# Mutational analysis of a nanobody designed against an ester cyclase

The starting design is a 113-residue nanobody (VHH), modelled against helices and loops of an ester cyclase from the Terrabacteria group. All structures and binding changes come from computational prediction rather than measurement.

Target sequence: MIASADVSVVRQMIERAFNAGDLSAVDELLSPEAVDHQEQPGVNFPAHLKGVISMLRAAFPDLHFEIQHLMADGEIVAMNSVMTGTHLGPMRDLPATGRPVQVRHMHFVRVVEGRGTELWHLWDTPGLMRQLTAPAPV

Starting design: DVQLVESGGGLVQPGGSLRLSCAASESFIGDAVMAWYRQGPGEQRELVAVISDDGSAIYADSVKGRFTISRDNAKNMVYLLMSNLRPEDTAVYYCNRFLSEPWGQGTQVTVSS

Here is the predicted structure of the unmutated complex.
């Protein structure tokens, strides 16, 4: 039951915020003091996450995260997902390329009292860029 | 966490050239996607160039043909060679892993006569 409720926080973040664009879900599902361990101390993680989601959805209007694995051990929820989309909008001034992408993501989230409090994550940005910049076939 | 240090900025005349460097402190940047950004006074930070792990690059239209991004993975270095500089290229230049924070202090480039 506890593990099931904790994975629901992470699943809802993916489904509501990333896949559906409901940024209010970020404020519901994260503690206000939540931290992203891939960012400098003092960065407001909930605000940063909303900015990242907005940027991704603008760059890939058909953005979709498909969860591959989702599990919990104690307070930690681990998730592997695949991000798909078509690069139809600018991505931080990178002009749209029209290319489809598949990008693997790995997330670990500490969940305490029904809210995410800490994030550790990696995603395949080199693979993303190779897909966006590959030469067209001759 | 990786600390990136930008260097090589300075004062240069219009039409001049400058080479910026970006050093990673202790981490290997091997297959990371790296980028140069710039921020002029009172402006938003904007993308200048992106370089993939294989050396493929994309440039902002405003610098295409004048700037070259490159990398030396053995040295954990990324470079931006700037040629034919214009006053509108005046900015603080930042190196980062693409789509990542944090940001370093940057290096100032000033183009004036």

Numbering is sequential along each chain and follows no antibody scheme. The binder's Val33 (CDR1), Val50 (CDR2) and Phe98 (CDR3) gather around target Met129. Its framework Leu47 and CDR2 Ile58 rest on target Leu94, while Asp53 forms a salt bridge with target Arg130. In CDR3, Leu99 reaches target Trp123 and Pro102 meets target Gln40.

Each variant is made from, and compared with, the best design so far, called the baseline. Mutations are always in the binder, and the residues they contact belong to the target.

Variant 1. p.Asp53Glu lengthens the acid paired with target Arg130, and p.Ser56Asn replaces a serine that grazes Thr133. The variant is predicted to bind about as well as the baseline, which is retained. Its placement is uncertain, so whether the longer acid preserves the salt bridge is unknown.

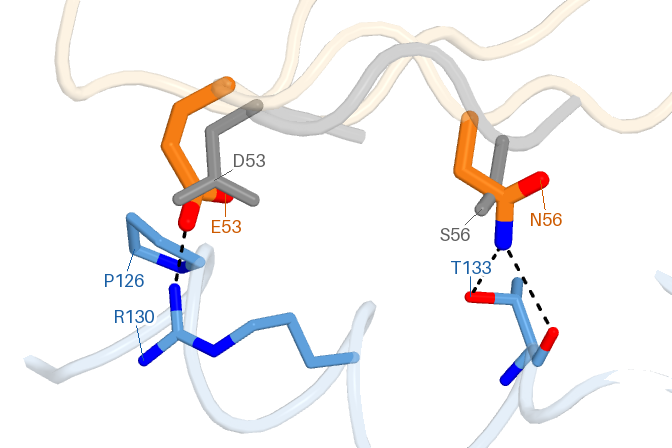
p.Asp53Glu and p.Ser56Asn with target Pro126, Arg130 and Thr133, showing old side chains in gray, new ones in orange and target residues in blue. These views use one predicted model apiece and draw its polar contacts as dashes; the text counts only contacts that most of the models share.

Variant 2. p.Leu99Thr replaces a leucine lying against target Met55, Met91, Arg92 and Trp123, and p.Pro102Ala removes the proline on Gln40. In the modelled complex the pair is affinity-neutral, and it is not adopted. Thr99 keeps Trp123, while Ala102 only brushes the target. The backbones of binder residues 98 and 99 hydrogen-bond to target Arg92, and binder Ser100 bonds to target Glu39, perhaps offsetting the lost packing.

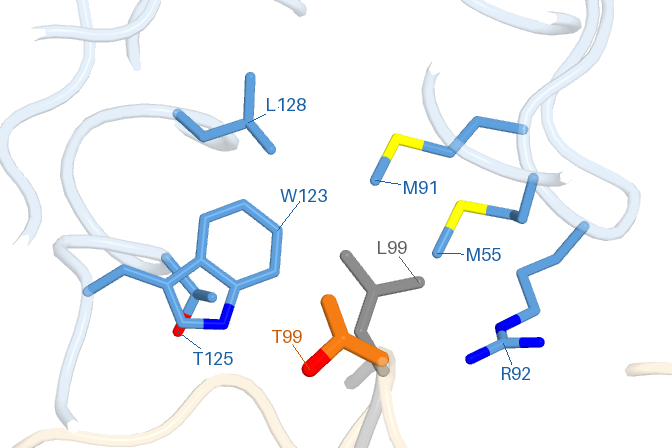
p.Leu99Thr with target Met55, Met91, Arg92 and Trp123.

Variant 3. p.Leu99Phe puts a ring in place of the same leucine, and p.Glu101Gly removes a side chain at the edge of target Glu39 and His48. No effect on binding is predicted, and the baseline stands. Phe99 contacts Met91, Trp123, Thr125 and Leu128, whereas Gly101 has no lasting contact. The site appears to accommodate a ring, although opposing effects of the two mutations could cancel.

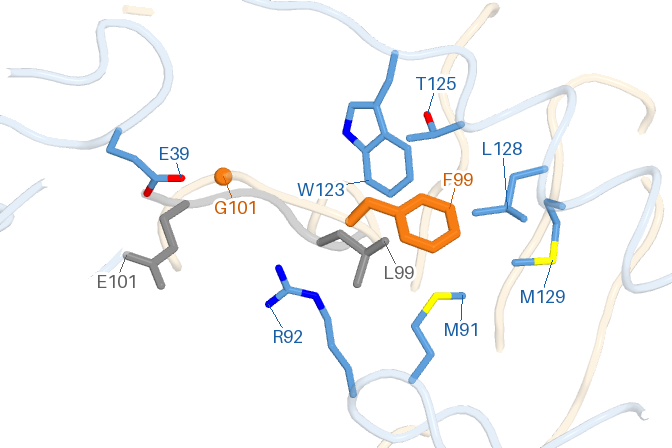
p.Leu99Phe and p.Glu101Gly with target Glu39, Met91, Trp123 and Leu128.

Variant 4. p.Asp53Glu again extends the partner of target Arg130, while p.Leu99Ala trims the leucine beside Trp123 to a methyl group. With these mutations, binding is expected to go down, and both are discarded. No reliable pose emerges. Since Glu53 is tolerated in variant 1, lost nonpolar surface at position 99 is the likelier cause, though it is not isolated.

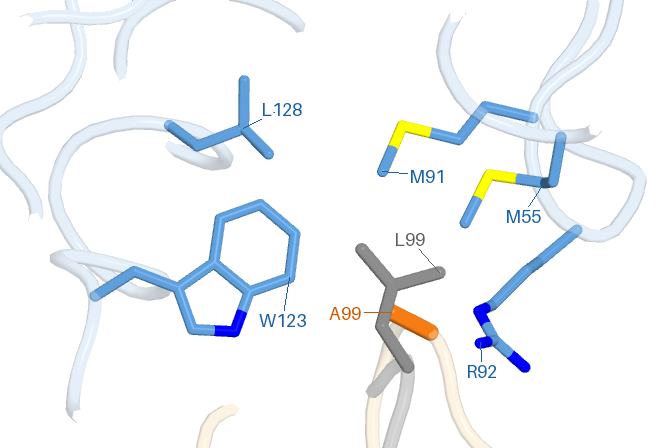
p.Leu99Ala with target Met55, Met91, Arg92 and Trp123.

Variant 5. p.Asp53Ser removes the charge facing target Arg130, and p.Leu99Ser puts a small polar residue where leucine meets Met55, Met91 and Trp123. The computed verdict is destabilizing for binding, leaving the baseline unchanged. The complex is poorly defined. Giving up a salt bridge and hydrophobic packing together could explain the loss.

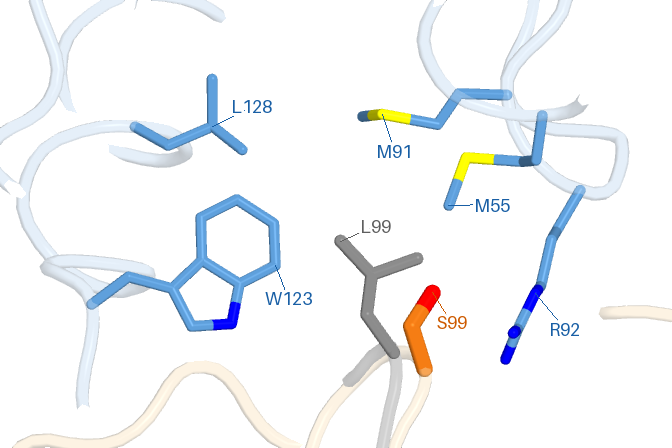
p.Leu99Ser, overlaid on the baseline pose, with target Met55, Met91 and Trp123.

Variant 6. p.Ser56Arg and p.Ser100Leu enlarge two serines that lightly touch target Thr133 and Arg92, respectively. This variant is predicted to bind better and becomes the baseline. Arg56 lies against Thr133, while Leu100 remains peripheral. The binder's Tyr37 gains a hydrogen bond to the backbone of target Arg92, and its Asp54 meets target Arg130. Arginine's reach to the helix carrying Thr133 may help, but the two mutations cannot be separated.

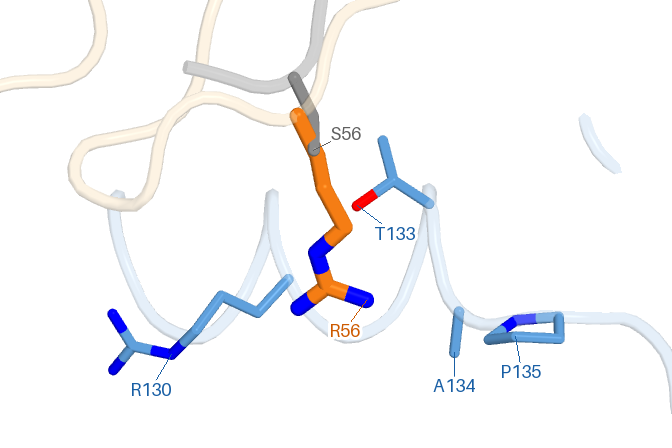
p.Ser56Arg with target Arg130, Thr133, Ala134 and Pro135.

Variant 7. p.Asp54Glu lengthens the acid resting on target Arg130, and p.Ile58Leu reshapes the side chain on Leu94 and Thr133. The pair is affinity-enhancing in the model and is carried forward. Glu54 stays on Arg130, and Leu58 adds Met129 and Leu132, suggesting that branching farther from the backbone suits this nonpolar patch. The backbone of binder Leu47 now hydrogen-bonds to target Asp93. The gain comes despite losing the bond from binder Tyr37 and bringing binder Glu46 near the like-charged Asp93.

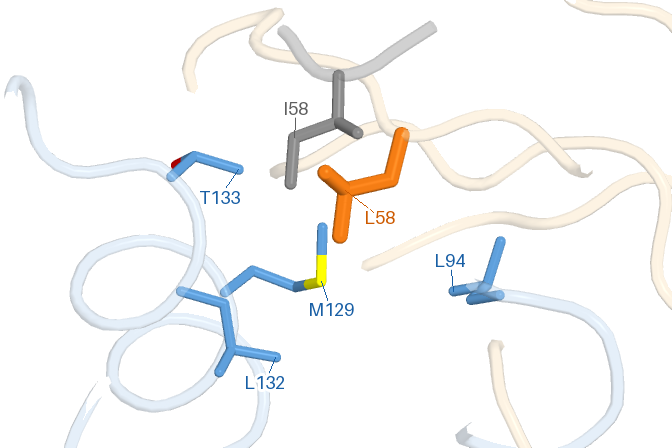
p.Ile58Leu with target Leu94, Met129, Leu132 and Thr133.

Variant 8. p.Phe98Val removes the ring on target Met91, and p.Leu100Ile alters a residue skimming Gln38 and Glu39. The predicted effect is strongly unfavorable, so the baseline is kept. The binder cannot be placed reliably. Valine may be too short to cover Met91, and two new β-branched residues, which fork next to the backbone, may strain CDR3.

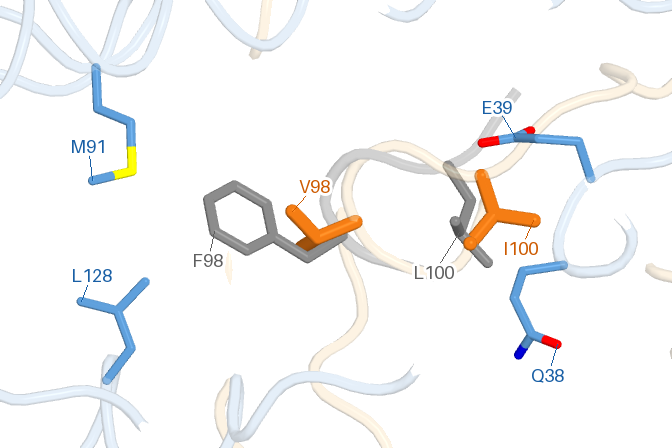
p.Phe98Val and p.Leu100Ile, overlaid on the baseline pose, with target Gln38, Glu39 and Met91.

Variant 9. p.Val33Arg replaces the valine nestled against target Thr125, Pro126 and Met129, and p.Tyr59Glu replaces a tyrosine bordering Leu94 and Pro95. Binding is expected to fall sharply, and neither is kept. There is no dependable pose. Both mutations bring charge to largely nonpolar surfaces, and arginine is probably too bulky for the space valine fills.

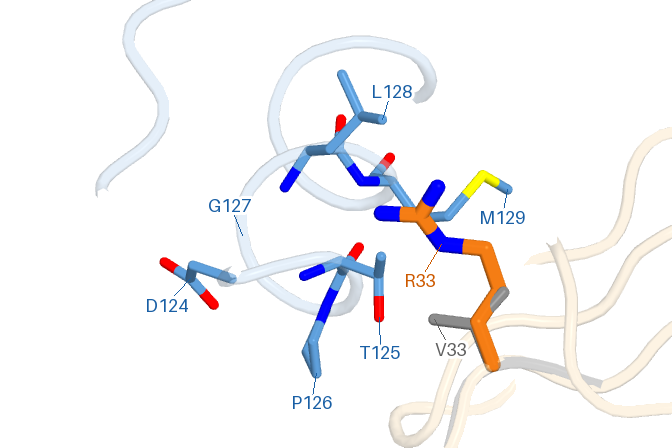
p.Val33Arg, overlaid on the baseline pose, with target Thr125, Pro126 and Met129.

Variant 10. p.Asp53Ser again removes the acid paired with target Arg130. p.Glu101Gln neutralizes a residue that rests on His48 and bonds through its backbone to Glu39. The model finds the pair destabilizing for binding, and the baseline holds. Ser53 disengages, although binder Glu54 takes over the salt bridge, and Gln101 adds a hydrogen bond to His48. Binder Leu47 and Leu99 lose target Arg92 and Met55, respectively. These mixed changes do not clearly explain the decline.

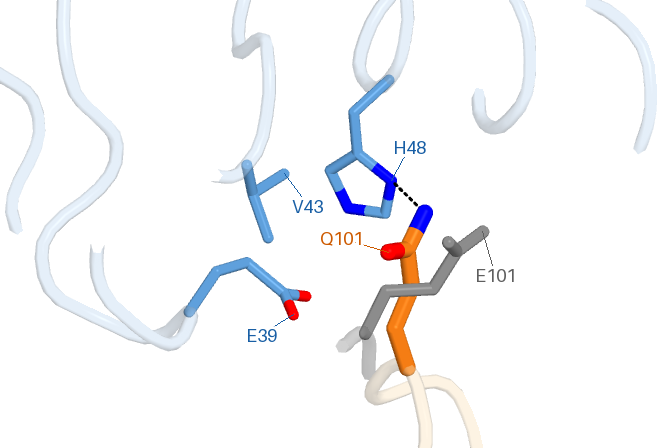
p.Glu101Gln with target Glu39, Val43 and His48.

Variant 11. p.Arg56Trp replaces an arginine that lies along target Thr133 and Pro135 and hydrogen-bonds to the Thr133 backbone. p.Pro102Ile replaces a proline now just touching Gln40. Predicted binding is much worse, and the variant is set aside. Its pose is unresolved. A rigid indole may not reproduce arginine's flexible reach, and isoleucine may alter the shape of CDR3.

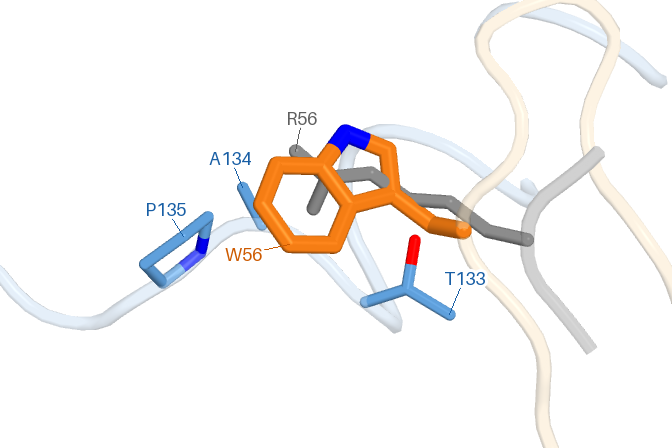
p.Arg56Trp with target Thr133, Ala134 and Pro135.

Variant 12. p.Tyr59Phe removes a hydroxyl at the margin of target Leu94 and Pro95, and p.Leu99Val shortens the residue on Met55 and Trp123. The pair greatly reduces computed affinity and is dropped. No trustworthy pose results. Valine may reach Trp123 poorly, but similarly sized threonine is tolerated in variant 2, so size alone is an insufficient explanation. The lost tyrosine hydroxyl may also matter.

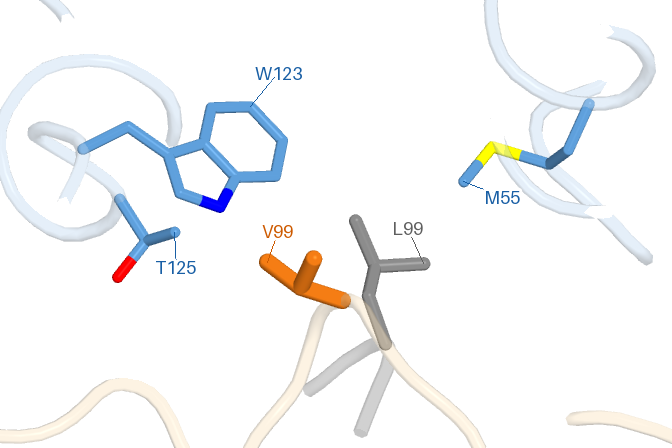
p.Leu99Val with target Met55, Trp123 and Thr125.

Variant 13. p.Ser52Asn enlarges a serine at the fringe of target Met129, and p.Glu101Asn shortens and neutralizes the residue on Glu39 and His48. The prediction is unfavorable, and the baseline remains. Asn52 hydrogen-bonds to Thr133 and Asn101 to Glu39, but the His48 contact disappears, and binder Val50 leaves target Leu94. The polar contacts apparently fail to repay the lost packing.

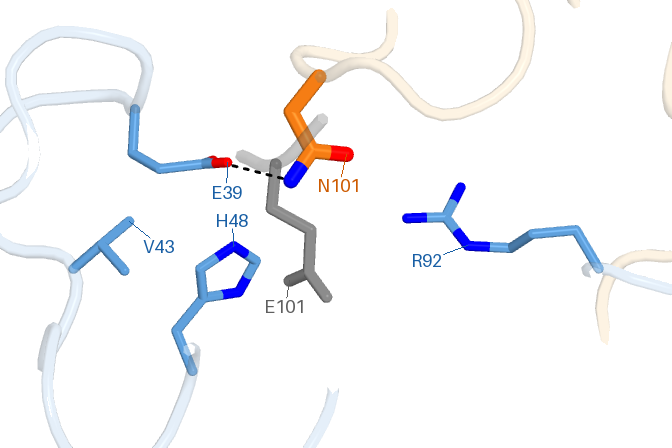
p.Glu101Asn with target Glu39, Val43, His48 and Arg92.

Variant 14. p.Val50Ile adds a carbon to the valine on target Leu94 and Met129, and p.Leu99Gln places an amide where leucine meets Met55 and Trp123. Binding is expected to drop steeply, so neither is retained. The arrangement of the complex is uncertain. Isoleucine may crowd a close fit, while glutamine may be a poor substitute on a hydrophobic surface.

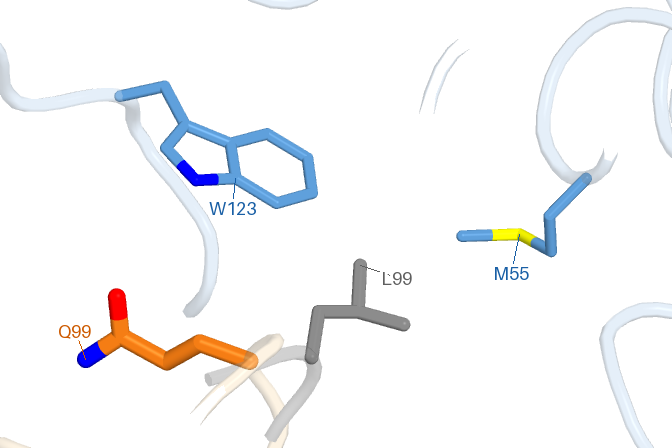
p.Leu99Gln with target Met55 and Trp123.

Variant 15. p.Ala57Thr changes a residue with no consistent target contact, and p.Leu99Tyr introduces a phenol in place of the leucine on Met55 and Trp123. The computed verdict is stabilizing for binding, and this becomes the baseline. Tyr99 lies against His121, Trp123 and Thr125 and hydrogen-bonds to Trp123, while Thr57 grazes Met129 and Thr133. The salt bridge to target Arg130 passes from binder Asp53 to Glu54. A ring with a polar tip plausibly suits this site, though the neutral result with phenylalanine involves a different background and does not isolate the hydroxyl.

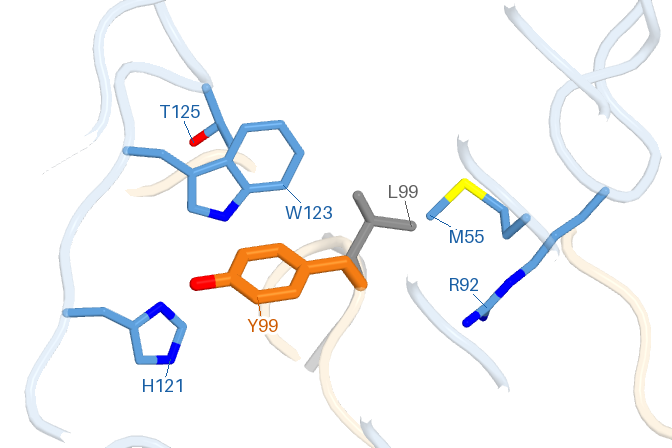
p.Leu99Tyr with target Met55, His121, Trp123 and Thr125.

Variant 16. p.Asp53Ile replaces an aspartate now resting on target Pro126, and p.Leu58Ile restores isoleucine against Leu94, Met129, Leu132 and Thr133. The variant is predicted to bind far worse and is not adopted. No convincing pose is obtained. The result is consistent with the leucine preference suggested by variant 7, but a hydrophobic residue at position 53 could also be responsible.

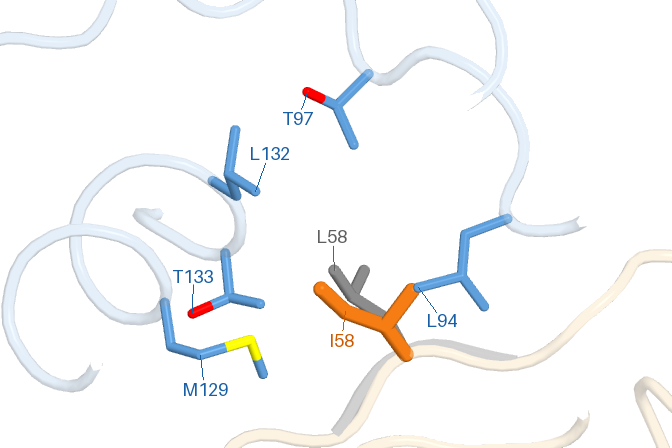
p.Leu58Ile, overlaid on the baseline pose, with target Leu94, Met129, Leu132 and Thr133.

Variant 17. p.Phe28Tyr and p.Gly30Ala alter CDR1 residues that make no sustained contact with the target. The pair enhances modelled affinity and is kept. Neither new residue engages the target, so contacts do not explain the gain. Alanine might stiffen the loop, but this is conjecture.

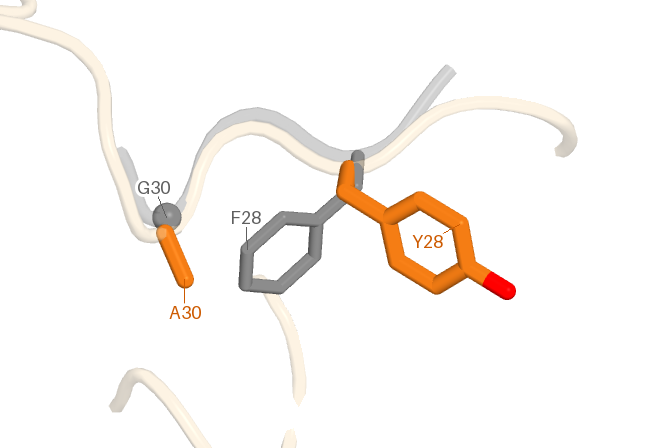
p.Phe28Tyr and p.Gly30Ala, with no target residue near enough to be drawn.

Variant 17 is the best design overall, with a confidently modelled interface and far better predicted binding than the start. It carries p.Phe28Tyr, p.Gly30Ala, p.Asp54Glu, p.Ser56Arg, p.Ala57Thr, p.Ile58Leu, p.Leu99Tyr and p.Ser100Leu.

Final design: DVQLVESGGGLVQPGGSLRLSCAASESYIADAVMAWYRQGPGEQRELVAVISDEGRTLYADSVKGRFTISRDNAKNMVYLLMSNLRPEDTAVYYCNRFYLEPWGQGTQVTVSS

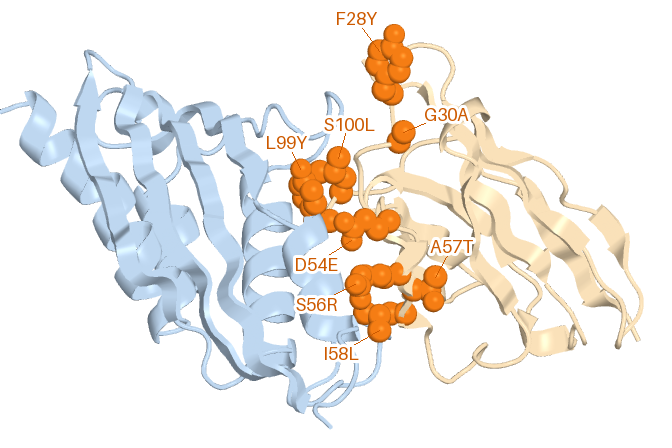
The final complex, with the target in pale blue, the binder in pale orange and side chains that differ from the start as orange spheres.

Although paired mutations leave individual contributions uncertain, the predictions favor close nonpolar coverage of target Leu94 and the helical face bearing Pro126, Met129 and Leu132. The binder supplies this with compact valines at positions 33 and 50 and leucines at 47 and 58. In CDR3, they favor aromatic residues: Phe98 on target Met91, and Tyr99 on target Trp123 and Thr125. Around this core, they favor an acid facing target Arg130 (Glu54, with Asp53 retained), a long, flexible Arg56 bonding to target Thr133, and Glu101 beside target Glu39 and His48.

The predictions argue against combinations that put charge at binder positions 33 and 59, shrink Phe98, enlarge Val50, return position 58 to isoleucine or put tryptophan at 56. They also disfavor those with serine or isoleucine at 53, or with alanine, serine, valine or glutamine at 99. Extra hydrogen bonds do not by themselves improve predicted binding, particularly when existing packing is lost.